The target was the CRISPR-associated endoribonuclease Cas6 from Faecalibacterium.

Target sequence: MIQQLQLVLAPPTGVRVPQAWAYRLYGWLMAQLPADVGDALHLQGEHPIAHFLHFSPEKQALIWTVNLLDETVRQSVSPLLTSVKEIPLHESPLPVTEVRVSPAVSAVELIRFGRSYGESRAKLVFLSPCAFKQSGRYAIFPQETLLLQSLTAHWNAAFPEYALTDDDALLALQQGLHIVDYNLRTTRYPLKETRIPSFQGSVTVEAHLAPPLLELWNALLSFAPYGGVGIKTTLGMGGAVCSIGRTGAP

Starting nanobody (VHH), numbered sequentially along the chain: QVQLVETGGGLVQPGGSLRLSCTASGYTFSSSYMNWVRQAPGKGLEWLSGINADGSKTYYVDSVKGRFTISRDNAKNTLYLQMNSLQPDDTAVYFCARGEGDSTPPFAFFYWGQGTQVTVSS

Here is the predicted structure of the unmutated complex.
Amino acid sequence: MIQQLQLVLAPPTGVRVPQAWAYRLYGWLMAQLPADVGDALHLQGEHPIAHFLHFSPEKQALIWTVNLLDETVRQSVSPLLTSVKEIPLHESPLPVTEVRVSPAVSAVELIRFGRSYGESRAKLVFLSPCAFKQSGRYAIFPQETLLLQSLTAHWNAAFPEYALTDDDALLALQQGLHIVDYNLRTTRYPLKETRIPSFQGSVTVEAHLAPPLLELWNALLSFAPYGGVGIKTTLGMGGAVCSIGRTGAP
Amino acid sequence: QVQLVETGGGLVQPGGSLRLSCTASGYTFSSSYMNWVRQAPGKGLEWLSGINADGSKTYYVDSVKGRFTISRDNAKNTLYLQMNSLQPDDTAVYFCARGEGDSTPPFAFFYWGQGTQVTVSS
Repeated sequence: MIQQLQLVLAPPTGVRVPQAWAYRLYGWLMAQLPADVGDALHLQGEHPIAHFLHFSPEKQALIWTVNLLDETVRQSVSPLLTSVKEIPLHESPLPVTEVRVSPAVSAVELIRFGRSYGESRAKLVFLSPCAFKQSGRYAIFPQETLLLQSLTAHWNAAFPEYALTDDDALLALQQGLHIVDYNLRTTRYPLKETRIPSFQGSVTVEAHLAPPLLELWNALLSFAPYGGVGIKTTLGMGGAVCSIGRTGAP
Repeated sequence: QVQLVETGGGLVQPGGSLRLSCTASGYTFSSSYMNWVRQAPGKGLEWLSGINADGSKTYYVDSVKGRFTISRDNAKNTLYLQMNSLQPDDTAVYFCARGEGDSTPPFAFFYWGQGTQVTVSS
């Protein structure tokens, strides 16, 4: 089971909180966990937490979105985050004014959702800076293959019992996906001693797929808000939302 | 300040019908994707149906397709679920729900009503 939480943050007057502070929030979170849990998370090759900061225009508030991508993390992290009232970062304390908890979902529920949405067009919005790594270089333009590979890898890490490993199905998916519209800008994500070249904005993907593959693609799209897109989702990058069935109108 | 209030639940015999309503306030209802979800006793949350902002597109889980109809009246800030051919397995608390803004998929629901009970029993 996977789950999403949102923490509404109220920085003190005059304090600007860049999106890259998500890494500092993650460091604080790891320090709050029992040592054996924190050590297990550092040793995993999987991405059991995906998270990011963004400003919500609807709420006029800074939101920390935290996705808990396995049962161990859900059991240890969810109670801690639902009770926190302030996050004491060195740079500034960050009061938590609201905690929103979504229902936990399974791979089966995401697949059933994908079967219910027979739409061939979807808009993907990158709420935090996103990048891919290809042949040792940062790729900062979303390509259909990179999107599919990233979503599939994150899905397989979250749901090993439902892993997508059929090369013929993955090739057919890849050949049927087309970006048909975009509104993108370049940005940089500061992380320790580097500034990762990245992009932010939106893409619209059209799927020319037979129904079983379209349903699978829409299941992956329903997962994207949890797993994120691209590299370093554990460090605040690649936060996304998806609108399935959008025509691409503004 | 977002508020969602469900009404129209009750006891009904198998094969019967109910119409649920959800009145919304505290946000621009006509700009939001809206959903019906349910929770049966001792079970997890099940997404049933969704409708886009202008009501031009509707979506259903297979188990309710053809029996349930989602609709909205944006002038009244009201979401509806017409439920026909009800069976005992439809017994649950029914919620209207939305996520942040107009996002889909709807599984990250952060705004919920209190729910309305539907009981299908002979």

Every structure and outcome here was predicted by computer, and no binding was measured.

## Variant 1: positions 105 and 107

P105->L/F107->P, in the binder's CDR3, gave a far poorer predicted binder than the starting design, which remained the template. P105 had rested against target S222 and P225. F107 had covered target V105 and E109, its backbone hydrogen-bonding to target Y226. The variant could not be placed reliably, so its contacts were unknown. Moving a proline may have distorted the loop, but neither edit was tested alone.

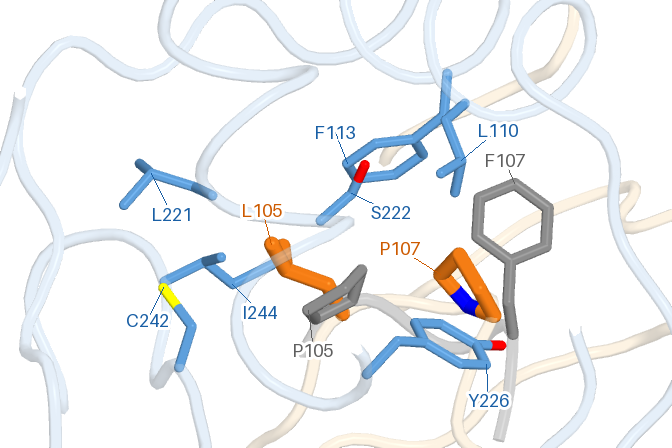
P105->L/F107->P near target F113, S222 and Y226, with old side chains in gray, new ones in orange and target residues in blue. Throughout, dashed lines are the polar contacts of just the one model drawn; the text follows the consensus of the predictions, so the two can differ.

## Variant 2: position 106

P106->N in CDR3 underperformed in silico and was dropped. Proline had lain against target F113, whereas asparagine met target S222 instead. A polar amide was probably a poor substitute for a rigid, nonpolar ring beside an aromatic residue.

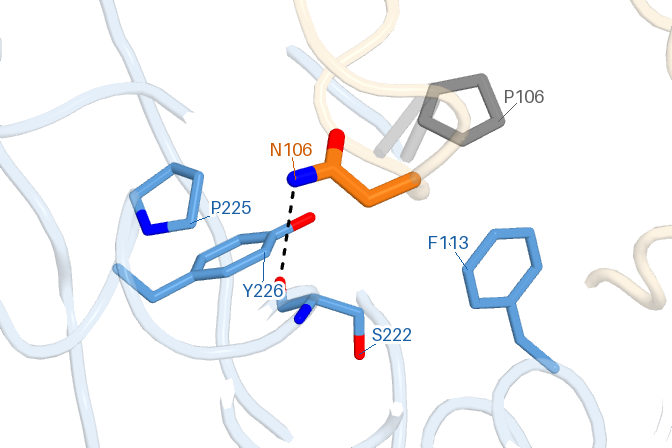
P106->N beside target F113 and S222.

## Variant 3: position 59

The CDR2 edit Y59->Q was superior by the score and entered the template. Tyrosine had contacted target Y117 and E119, hydrogen-bonding to the latter. Glutamine bonded instead to target Y117 and the backbone of target G245, while binder V61 and D62 reached target S116. The slimmer, flexible side chain seemingly let this region settle more favorably, although binder K57 lost its salt bridge to target E119.

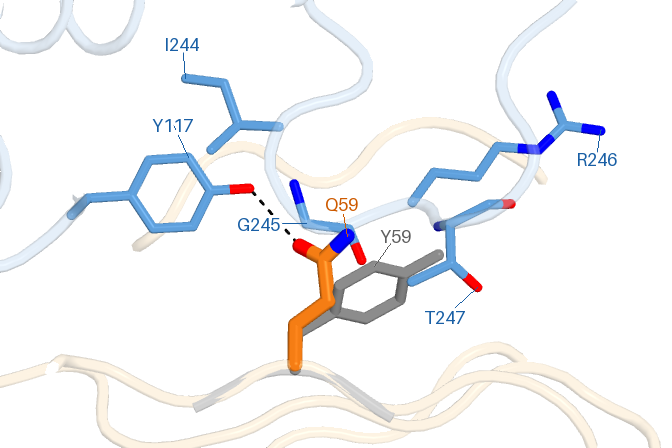
Y59->Q near target Y117 and G245, with the old binder laid onto the new pose.

## Variant 4: position 106

With P106->Y, the design became a much poorer predicted binder, and proline was kept. Tyrosine leaned on target P225 in place of target F113 and S222, and binder Q59 lost its hydrogen bond to target Y117. Both replacements at 106 gave up target F113, suggesting that proline's compact shape or backbone restraint mattered.

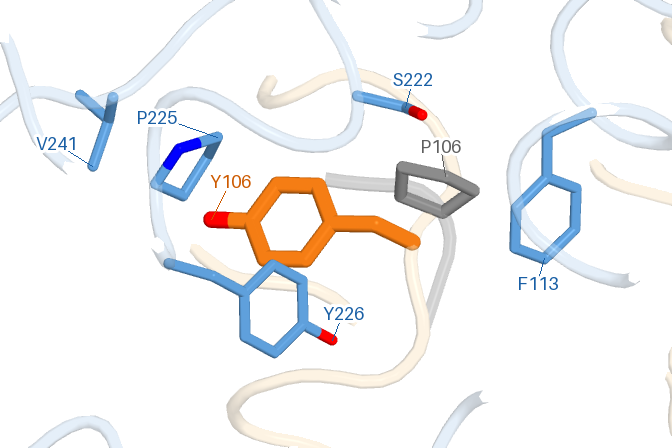
P106->Y among target F113, S222 and P225.

## Variant 5: position 102

D102->E in CDR3 outperformed the template in silico and was carried forward. Aspartate had formed a salt bridge with target R246. Glutamate hydrogen-bonded to target H54, and the backbone of binder L45 gained a bond to target E109. Since the charge was unchanged, the benefit plausibly came from the reach of one extra methylene group.

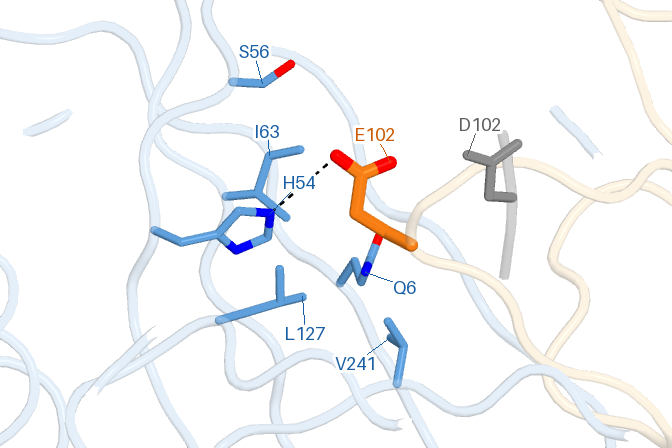
D102->E near target H54 and S56, with the old binder superimposed on the new pose.

## Variant 6: position 59

The reversion Q59->Y was far inferior by the score, so glutamine stayed. Tyrosine moved the hydrogen bond from target Y117 back to target E119. The binder shifted, and its framework residues L45, E46 and V61 lost contacts with target E109, R112 and S116, respectively. Position 59 thus appeared to influence how the framework sat on the target.

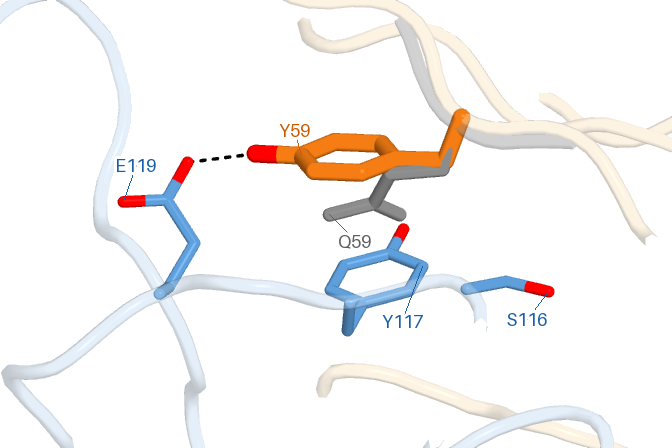
Q59->Y beside target Y117 and E119, with the old binder overlaid on the new pose.

## Variant 7: positions 59 and 108

Q59->Y/A108->T, spanning CDR2 and CDR3, underperformed heavily in silico and was discarded. Threonine pressed against target Y226, which alanine had only grazed. Tyrosine again bonded to target E119, the pose moved, and the same framework contacts disappeared. Because the reversion alone had been very costly, threonine's own effect was unclear.

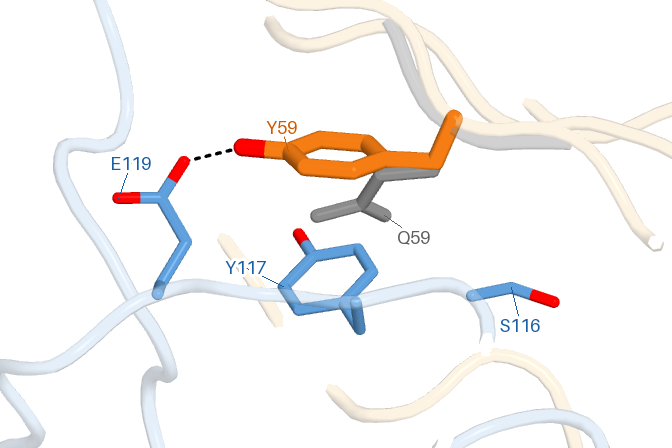
Q59->Y near target S116, Y117 and E119, with the old binder laid onto the new pose.

## Variant 8: position 110

A far poorer predicted binder resulted from F110->I in CDR3, leaving the template unchanged. Phenylalanine had spread across target Q4, Q6, R100, V101 and S102. Isoleucine only brushed target R100 and S102, and the binder changed position. A shorter, branched side chain apparently could not reproduce the flat ring's fit.

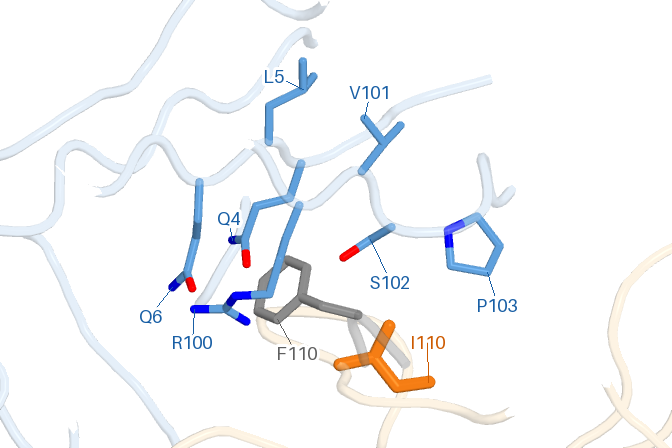
F110->I beside target Q4, Q6, R100 and S102.

## Variant 9: position 108

A108->G was markedly inferior by the score and was not kept. Alanine had lightly touched target Q4, S102 and Y226, and glycine retained only the last. The pose shifted, and binder F107 lost contact with target L110. The small local change hardly explained so large a drop, though glycine may have loosened the loop.

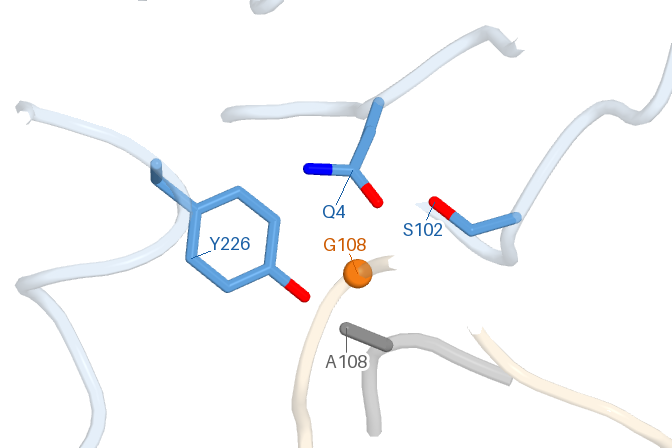
A108->G near target Q4, S102 and Y226.

## Variant 10: position 108

A108->Y greatly underperformed in silico, so alanine remained. Tyrosine lay against target P225 and Y226, but the binder moved, and its D62 and T104 lost hydrogen bonds to the target backbone at S116 and C242. Taken with glycine, this suggested that the site suited a small residue with limited backbone freedom.

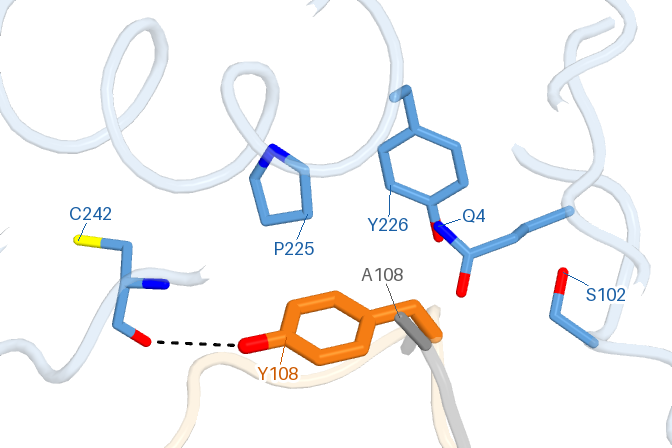
A108->Y beside target P225, Y226 and C242.

## Variant 11: position 110

F110->Y made a much poorer predicted binder and was set aside. Of phenylalanine's broad packing, tyrosine kept only target Q6, while adding a hydrogen bond from its backbone to target R100. The pose changed, and binder D62 and T104 lost the same bonds as in the previous variant. The added hydroxyl may not have fitted where the ring had sat.

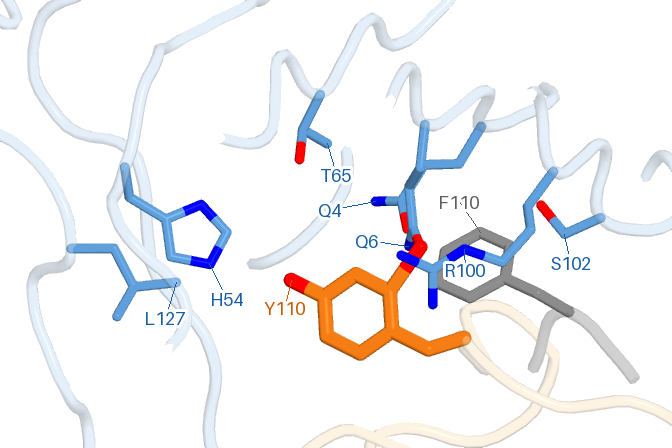
F110->Y among target Q6, H54 and R100.

## Variant 12: position 109

By the score, F109->W in CDR3 was inferior, and the template stood. Both rings merely skimmed target V101, S102 and P103. Elsewhere, binder Y33 gained contact with target T247, and binder D62 lost its backbone bond to target S116. The contacts offered no clear explanation.

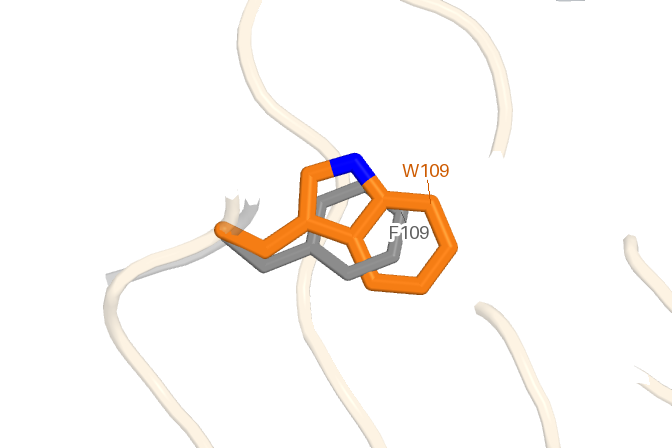
F109->W, with no target residue close enough to be drawn.

## Variant 13: positions 103 and 110

The CDR3 pair S103->Y/F110->A produced a better predicted binder, which became the template. Serine had made no lasting contact, whereas tyrosine reached a hydrophobic patch of target V125, L127 and V241. Alanine kept only target R100 from phenylalanine's partners. As the pose shifted, binder R98 gained a salt bridge to target E58, and binder E100 bonded to target H54 and S56.

The new aromatic packing may have outweighed the loss of the old, or alanine may have made room for the shift. Neither edit was tested alone, so the credit belonged to the pair.

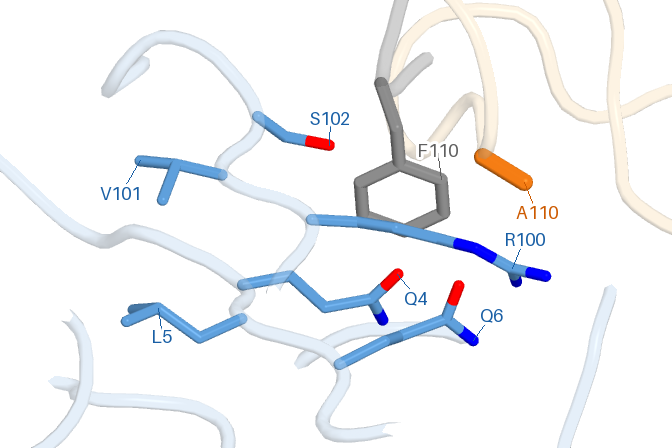
F110->A beside target Q4, Q6 and R100.

## Variant 14: positions 59 and 102

The double reversion Q59->Y/E102->D underperformed in silico and was not adopted. Aspartate hydrogen-bonded to target S243, which glutamate by now only grazed. Tyrosine returned to target E119, the binder shifted, and its L45, E46 and V61 again lost contacts. The pattern resembled Q59->Y alone, although the two effects could not be separated here.

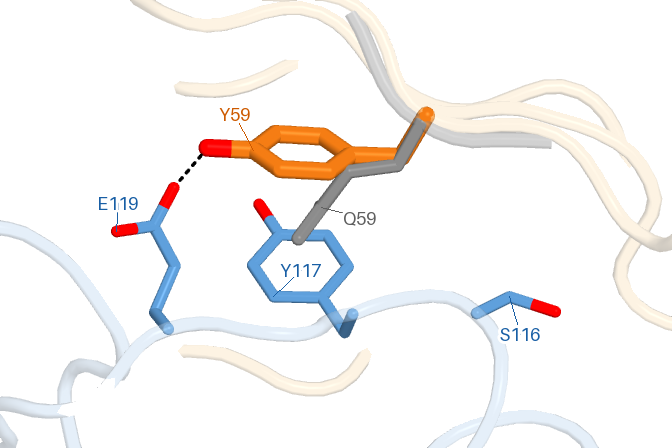
Q59->Y near target Y117 and E119, with the old binder superimposed on the new pose.

## What the predictions favored

The best design was variant 13, carrying Y59->Q/D102->E/S103->Y/F110->A. It was a far better predicted binder than the start, with a confidently modelled interface.

Final sequence: QVQLVETGGGLVQPGGSLRLSCTASGYTFSSSYMNWVRQAPGKGLEWLSGINADGSKTQYVDSVKGRFTISRDNAKNTLYLQMNSLQPDDTAVYFCARGEGEYTPPFAFAYWGQGTQVTVSS

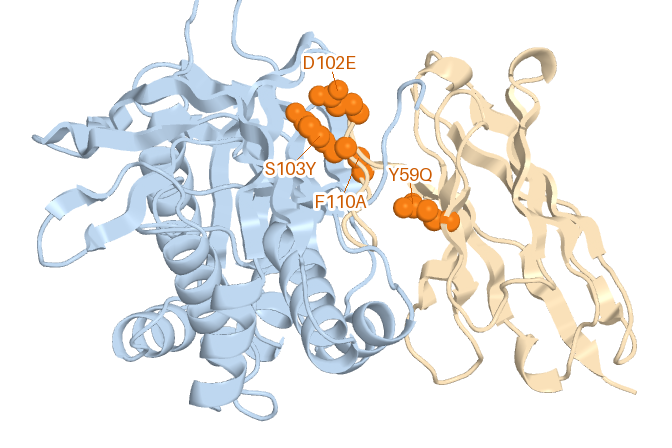
The whole final complex, with the target in pale blue, the binder in pale orange and side chains that differ from the start as orange spheres.

The predictions favored a CDR3 that laid rings on the target's nonpolar surface: binder Y103 on target V125, L127 and V241, binder P105 on target V241, and binder P106 and F107 around target F113. Alanine was preferred at 108. Polar contacts came from binder R98, E100 and T104, and glutamate was favored over aspartate at 102, although its bond to target H54 did not persist. In CDR2, the preference was for glutamine at 59, bonding to target Y117 while binder L45, E46, W47 and V61 engaged the target from the framework.

The predictions disfavored tyrosine at 59, replacing P106, moving the proline from 105 to 107, glycine or a bulky ring at 108, and tryptophan at 109. At 110, phenylalanine far outperformed isoleucine and tyrosine in silico, and alanine was supported only together with Y103.